Client: The target is a bacterial ArsR family transcriptional regulator.

Target sequence: MIKAVAISAFGALAHEHRLQVFRMLIRKGPGGISAGDIAHRLGVPPSSLSFHLGQLERAGLIKSWRDQRRIIYAADIDGTRRVLTFLTEDCCDGHPEICGGLIAGNKARKGTPQRN

Starting minibinder: HSLLYMQLEGLAEFAEALRTKNPREAFEEMARRFLRRFPSEEAKRFLRRFARGIAHVFGLDVEEILRIAEKYAQ

This is the structural model for those sequences.
Amino acid sequence: MIKAVAISAFGALAHEHRLQVFRMLIRKGPGGISAGDIAHRLGVPPSSLSFHLGQLERAGLIKSWRDQRRIIYAADIDGTRRVLTFLTEDCCDGHPEICGGLIAGNKARKGTPQRN
Amino acid sequence: HSLLYMQLEGLAEFAEALRTKNPREAFEEMARRFLRRFPSEEAKRFLRRFARGIAHVFGLDVEEILRIAEKYAQ
């Protein structure tokens, strides 16, 4: 179950066009790119792109919002951070004592905010 | 967010390599390309942590994957 976040992300990125979209949006930053512009840059039909964008969004790697008549896509900061945190700070793979807080689940009471 | 950008590029590079390589080989290609692009100490620390995560996800020998990371972090 803990590995599901990473597996979902890798599955979403295991396609040529989805990977290109993801890198494009990372490079663009928080302002994002319209669905029409993404389709144009990739040279793919809008309907094909819509399916790929949906897969990336379900995995929590990208997000969207409406800007007037356009849908804008950007990398999902919260979703990508969850994947990265699992891959770089996950100590629950065989060590369940870490994920819920080591001291009775009252992490905020320690007064020692650690970032790794 | 420049640190996050670096980390996301590393994730994407590993995912790209996985399209055609097994996880061990994909990590090695990722390590080479990533540290060429981001030769900072922050990037080296990230790669070492990523190596451990990848080894756990794919059931690889942690020490072997860390040796690959160190090969390119030199």

Consultant: Every structure and binding outcome here is computed rather than measured.

Client: What happens with binder edits E to L at position 16 and R to E at position 37?

Consultant: Predicted binding is unchanged, so the start remains the reference. In helix 1, position 16 still touches target L19 but loses its salt bridge to target R23. In helix 2, position 37 stops holding a positive charge near target R23 and R27. Loss and relief may cancel.

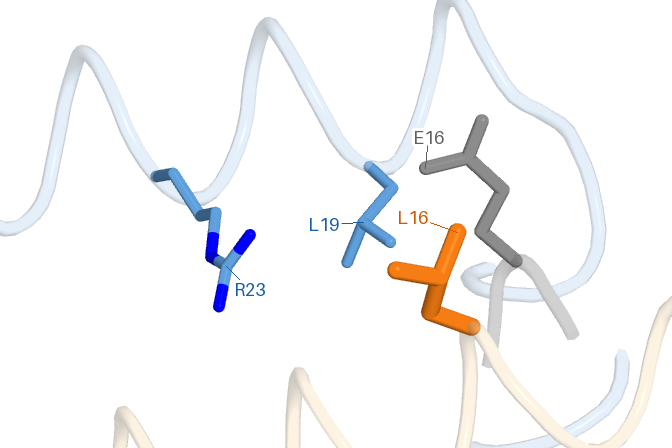
E to L at position 16 beside target L19 and R23, with old side chains gray, new ones orange and target residues blue throughout the close-ups. Throughout, dashed lines are the polar contacts of just the one model drawn; some don't hold up in repeat predictions, and the text doesn't count them.

Client: And L to M at position 11 with R to F at position 49?

Consultant: The mutant ranks about the same and is set aside. Methionine adds target F22 to F10 and L84, while phenylalanine, in helix 3, adds target R109 to T88. Extra contacts bring no evident benefit.

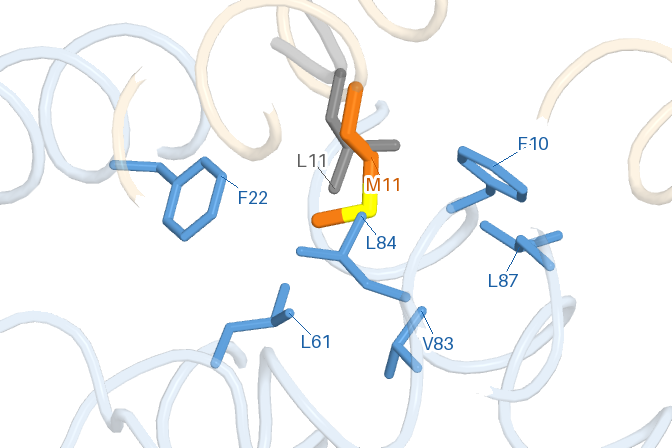
L to M at position 11, near target F10, F22 and L84.

Client: H to S at position 1 and R to M at position 37?

Consultant: This comes out ahead in the prediction and becomes the reference. Neither new residue steadily touches the target, but position 37 sheds its charge near target R23 and R27, and binder R33 no longer sits near R23. Less repulsion is plausible, though neither edit is isolated.

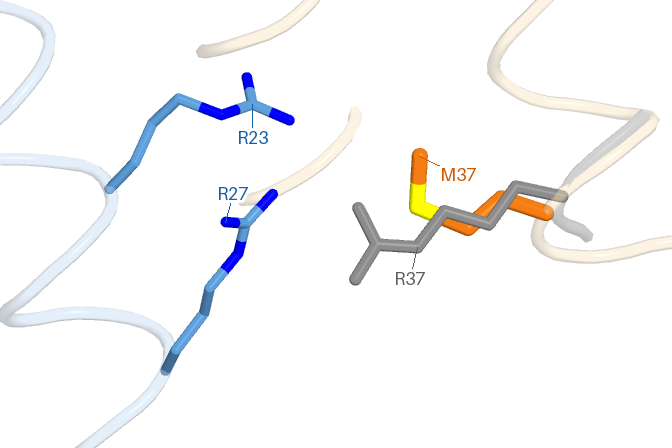
R to M at position 37, with target R23 and R27.

Client: What about H to Y at position 56?

Consultant: The modelled interaction gets stronger, and the edit is kept. Histidine in helix 3 only grazes target K3 and F86. Tyrosine rests against both and makes a backbone hydrogen bond with K3, so its larger ring probably fills this site better.

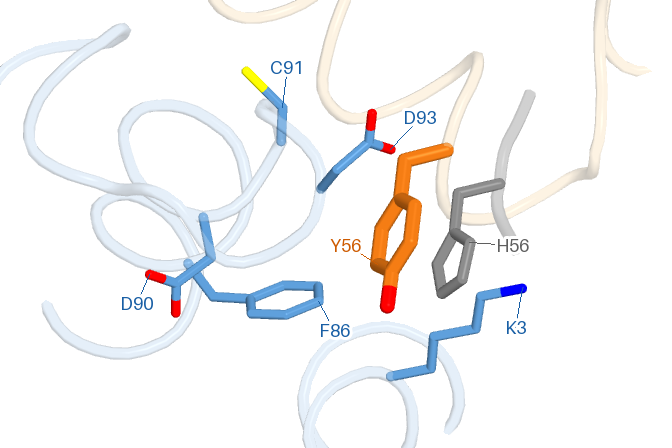
H to Y at position 56, near target K3 and F86.

Client: L to V at position 4, with R to I at positions 49 and 52?

Consultant: It ranks worse, so the reference stays. Valine retains target I77, binder I49 adds target L102 to T88, and position 52 newly reaches target I98 and C99. These added hydrophobic contacts don't explain the decline.

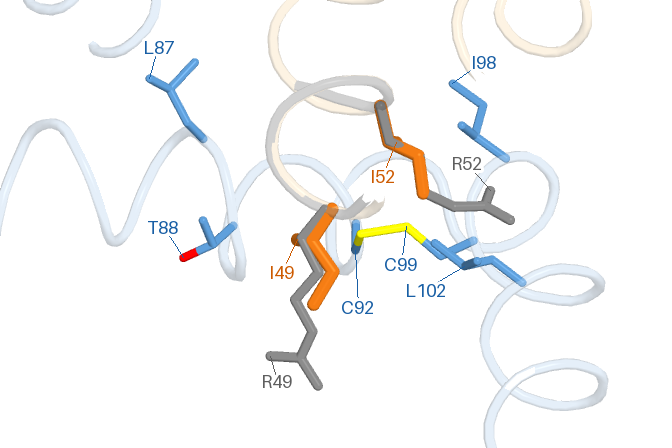
R to I at positions 49 and 52, overlaid near target T88, I98, C99 and L102.

Client: A to L at position 12 and F to W at position 14?

Consultant: Predicted binding is greatly reduced, and both are dropped. Position 12 still touches target R23 but loses its backbone hydrogen bond there and its contact with target F22. Position 14 stays against target F10, while binder I54 leaves it. Two enlarged side chains may crowd helix 1's binding face.

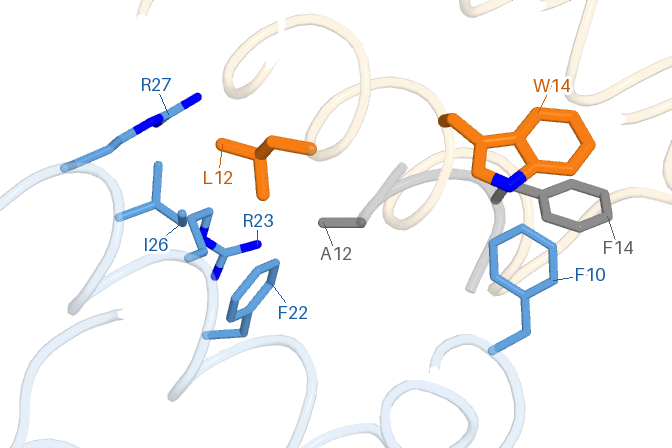
A to L at position 12 and F to W at position 14, near target F10, F22 and R23.

Client: How does F to L at position 58 fare?

Consultant: It comes out behind in the prediction and is discarded. Leucine still meets target F10, but binder I54 loses that contact and binder E9 loses target I26. An aromatic ring may support the packing around F10 better.

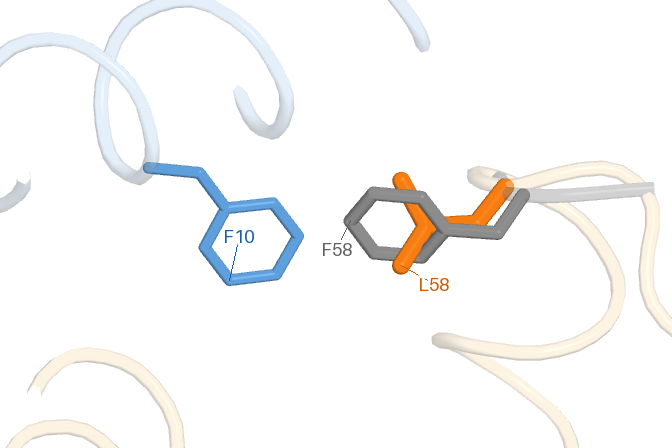
F to L at position 58, beside target F10.

Client: R to G at position 19 with F to Y at position 58?

Consultant: Predicted binding is improved, giving a new reference. Glycine gives up arginine's contact with target E16, while tyrosine keeps a ring against target F10. The contacts reveal neither why this helps nor which edit matters.

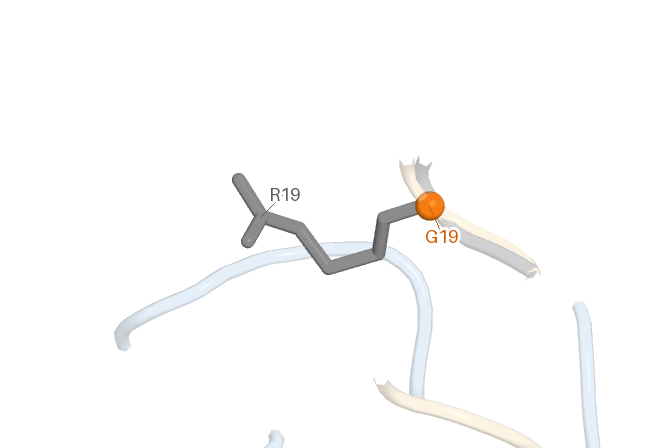
R to G at position 19, overlaid, with no target residue near enough to draw.

Client: E to F at position 16 and R to H at position 49?

Consultant: The modelled interaction gets much weaker, so neither stays. Phenylalanine keeps target L19 but forfeits the salt bridge to target R23. Histidine gains target C91 and L102 but loses arginine's hydrogen bond to the backbone of target T88. The polar losses together may outweigh the new packing.

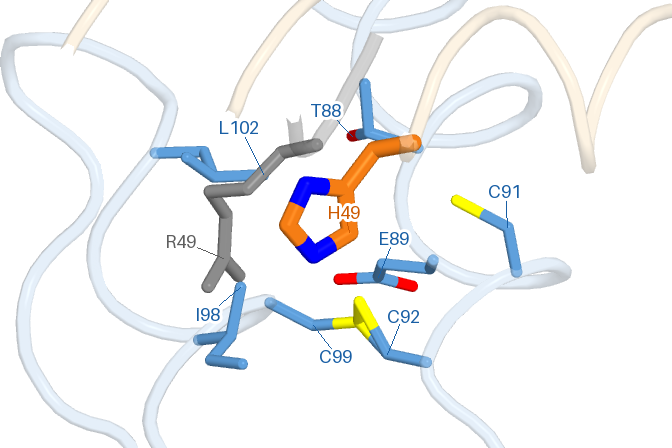
R to H at position 49, near target T88, C91 and L102.

Client: L to F at position 4, L to M at position 11 and A to L at position 12?

Consultant: This mutant is predicted to stabilize the complex and becomes the reference. Phenylalanine extends from target I77 to R81 and L84. Methionine adds target L84 to F10 and V83. Leucine spreads from target R23 to L13, L19 and F22, although binder E16 loses its salt bridge.

Broader hydrophobic coverage probably helps. Yet the same edit at position 12 ranks far worse alongside tryptophan at 14, so the accompanying residues seem to matter.

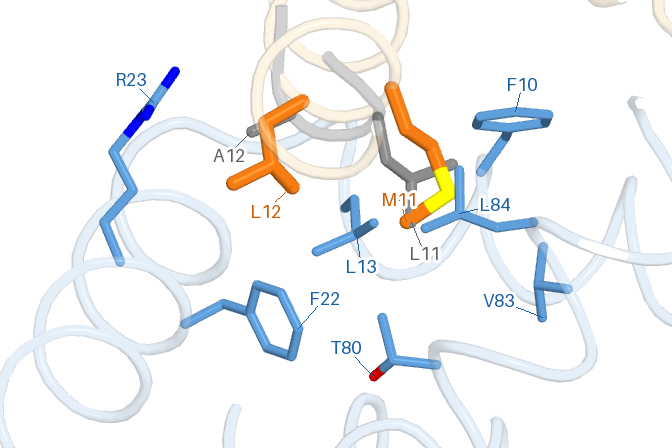
L to M at position 11 and A to L at position 12, near target F10, L13, F22 and L84.

Client: L to D at position 12 and G to V at position 53?

Consultant: It ranks far worse and is rejected. The binder cannot be placed reliably, so its new contacts are unknown. Aspartate might bury a charge where leucine meets target L13, L19 and F22, and valine might not fit where glycine skims target L87.

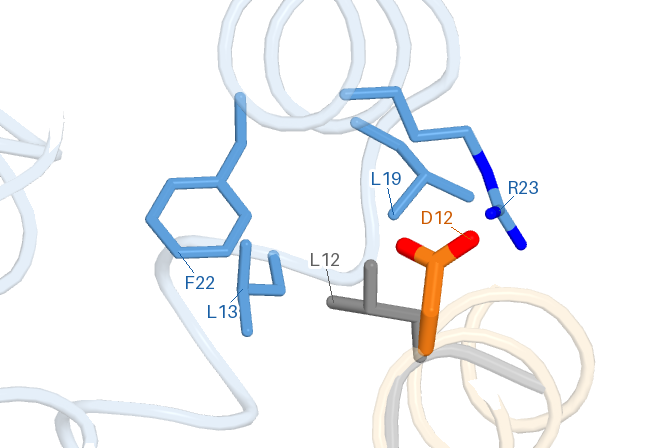
L to D at position 12, laid onto the reference pose near target L13, L19, F22 and R23.

Client: What does F to R at position 50 do?

Consultant: It is predicted to destabilize the complex greatly, so phenylalanine stays. Arginine retains target L87 but loses target F10, and neighboring binder F46 and R49 lose packing too. A flexible, charged side chain seems poorly suited to this hydrophobic patch.

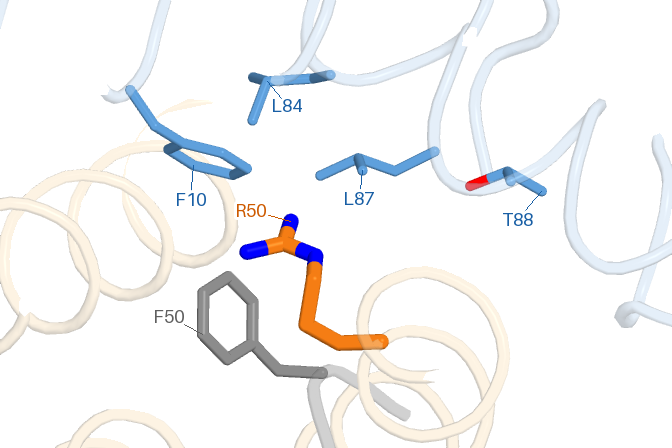
F to R at position 50, near target F10, L84, L87 and T88.

Client: E to L at position 13 with R to K at position 49?

Consultant: The prediction is essentially level, and the reference holds. Leucine gives up a salt bridge to target R23, while lysine touches target T88 as arginine does. That bridge appears dispensable here, perhaps because binder E9 also pairs with R23.

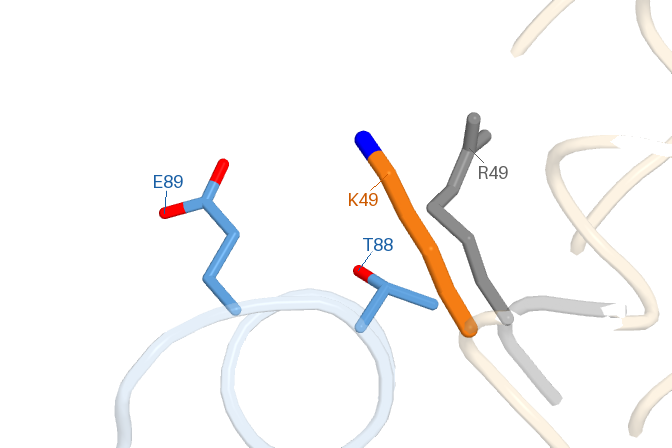
R to K at position 49, beside target T88 and E89.

Client: And S to T at position 40 with R to K at position 49?

Consultant: Predicted binding is unchanged, and neither is adopted. Loop position 40 has no stable target contact either way, and lysine again meets target T88. Both conservative edits seem tolerated.

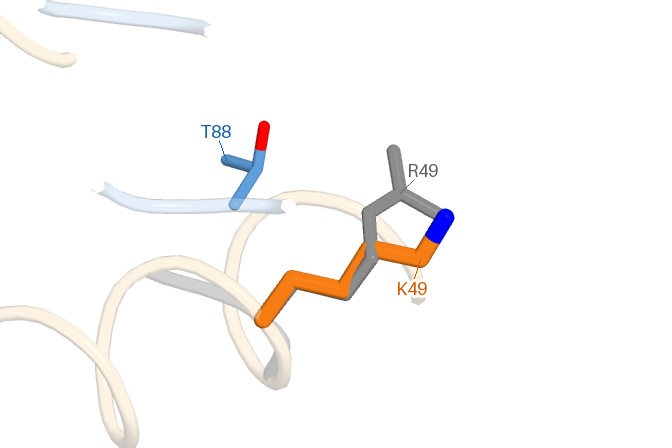
R to K at position 49, overlaid beside target T88.

Client: F to L at position 50 and Y to N at position 58?

Consultant: This falls far behind in the prediction and is dropped. Leucine keeps target L87 and gains T88 but loses F10, while asparagine leaves F10 without finding another partner. Removing both rings from target F10 is a likely cause.

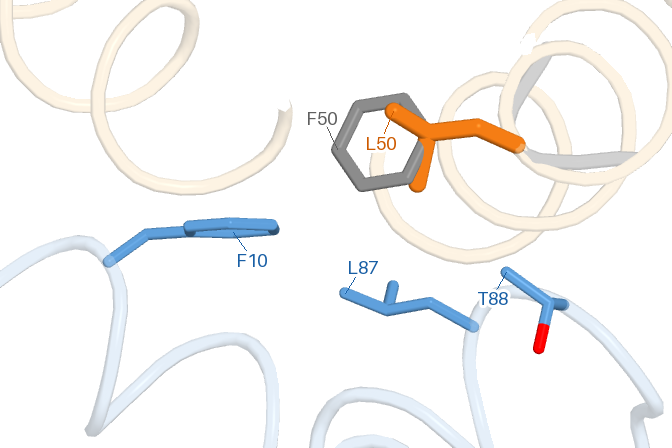
F to L at position 50, near target F10, L87 and T88.

Client: Q to Y at position 7, L to A at position 12 and E to Y at position 16?

Consultant: Predicted binding is sharply reduced, leaving the reference in place. Binder Y7 adds target L102, and binder Y16 adds target H15 and E16. Alanine, however, retains only target F22 from leucine's patch, and the binder shifts. Lost packing or added bulk could be responsible.

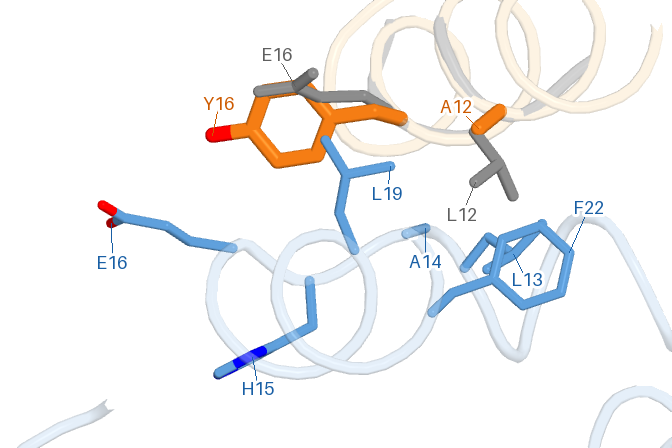
L to A at position 12 and E to Y at position 16, overlaid near target L13, H15, E16, L19 and F22.

Client: E to L at position 16 with F to H at position 50?

Consultant: The modelled interaction gets far weaker, and neither is kept. Leucine preserves contact with target L19, but histidine loses target F10 and only brushes L87. The smaller, more polar ring is the likelier cause, given the other mutants at position 50.

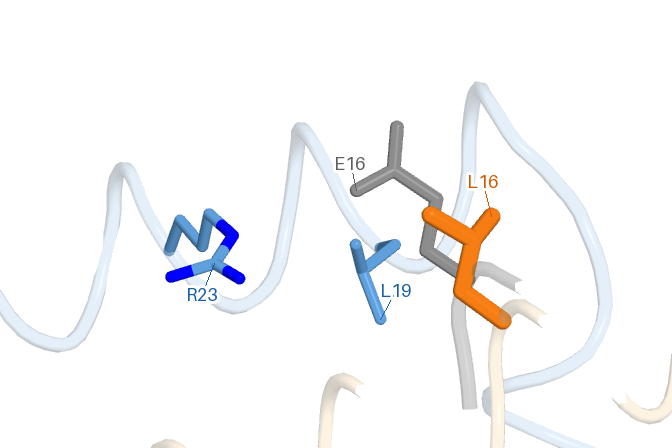
E to L at position 16, beside target L19 and R23.

Client: Which design is best overall?

Consultant: The current reference, which ranks far better than the start and has a confidently predicted interface. It carries S1, F4, M11, L12, G19, M37, Y56 and Y58.

Final sequence: SSLFYMQLEGMLEFAEALGTKNPREAFEEMARRFLRMFPSEEAKRFLRRFARGIAYVYGLDVEEILRIAEKYAQ

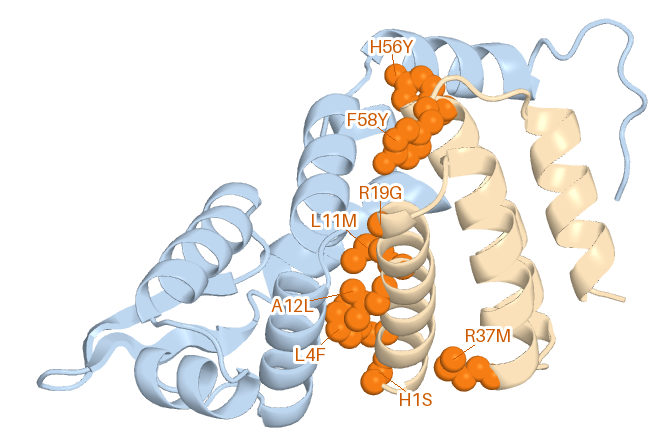
The final complex, with the target pale blue, the binder pale orange and side chains differing from the start as orange spheres.

Client: What does this target want from a binder?

Consultant: The predictions favor hydrophobic coverage from helices 1 and 3. In helix 1, binder F4, M11 and L12 are favored as a set, covering target I77, L84, F10, L13 and F22. In helix 3, they favor phenylalanine at 50 and an aromatic ring at 58, both against target F10, plus tyrosine at 56 against target K3 and F86.

Near target R23 and R27, the best design pairs glutamates with R23 and has a neutral residue at binder position 37, though not every salt bridge appears necessary.

The predictions argue against charge at binder position 50 and probably 12, against removing rings around target F10, and against combining leucine at 12 with tryptophan at 14. Extra hydrophobic contacts alone are no guide: every mutant that gains contact with target L102 ranks worse.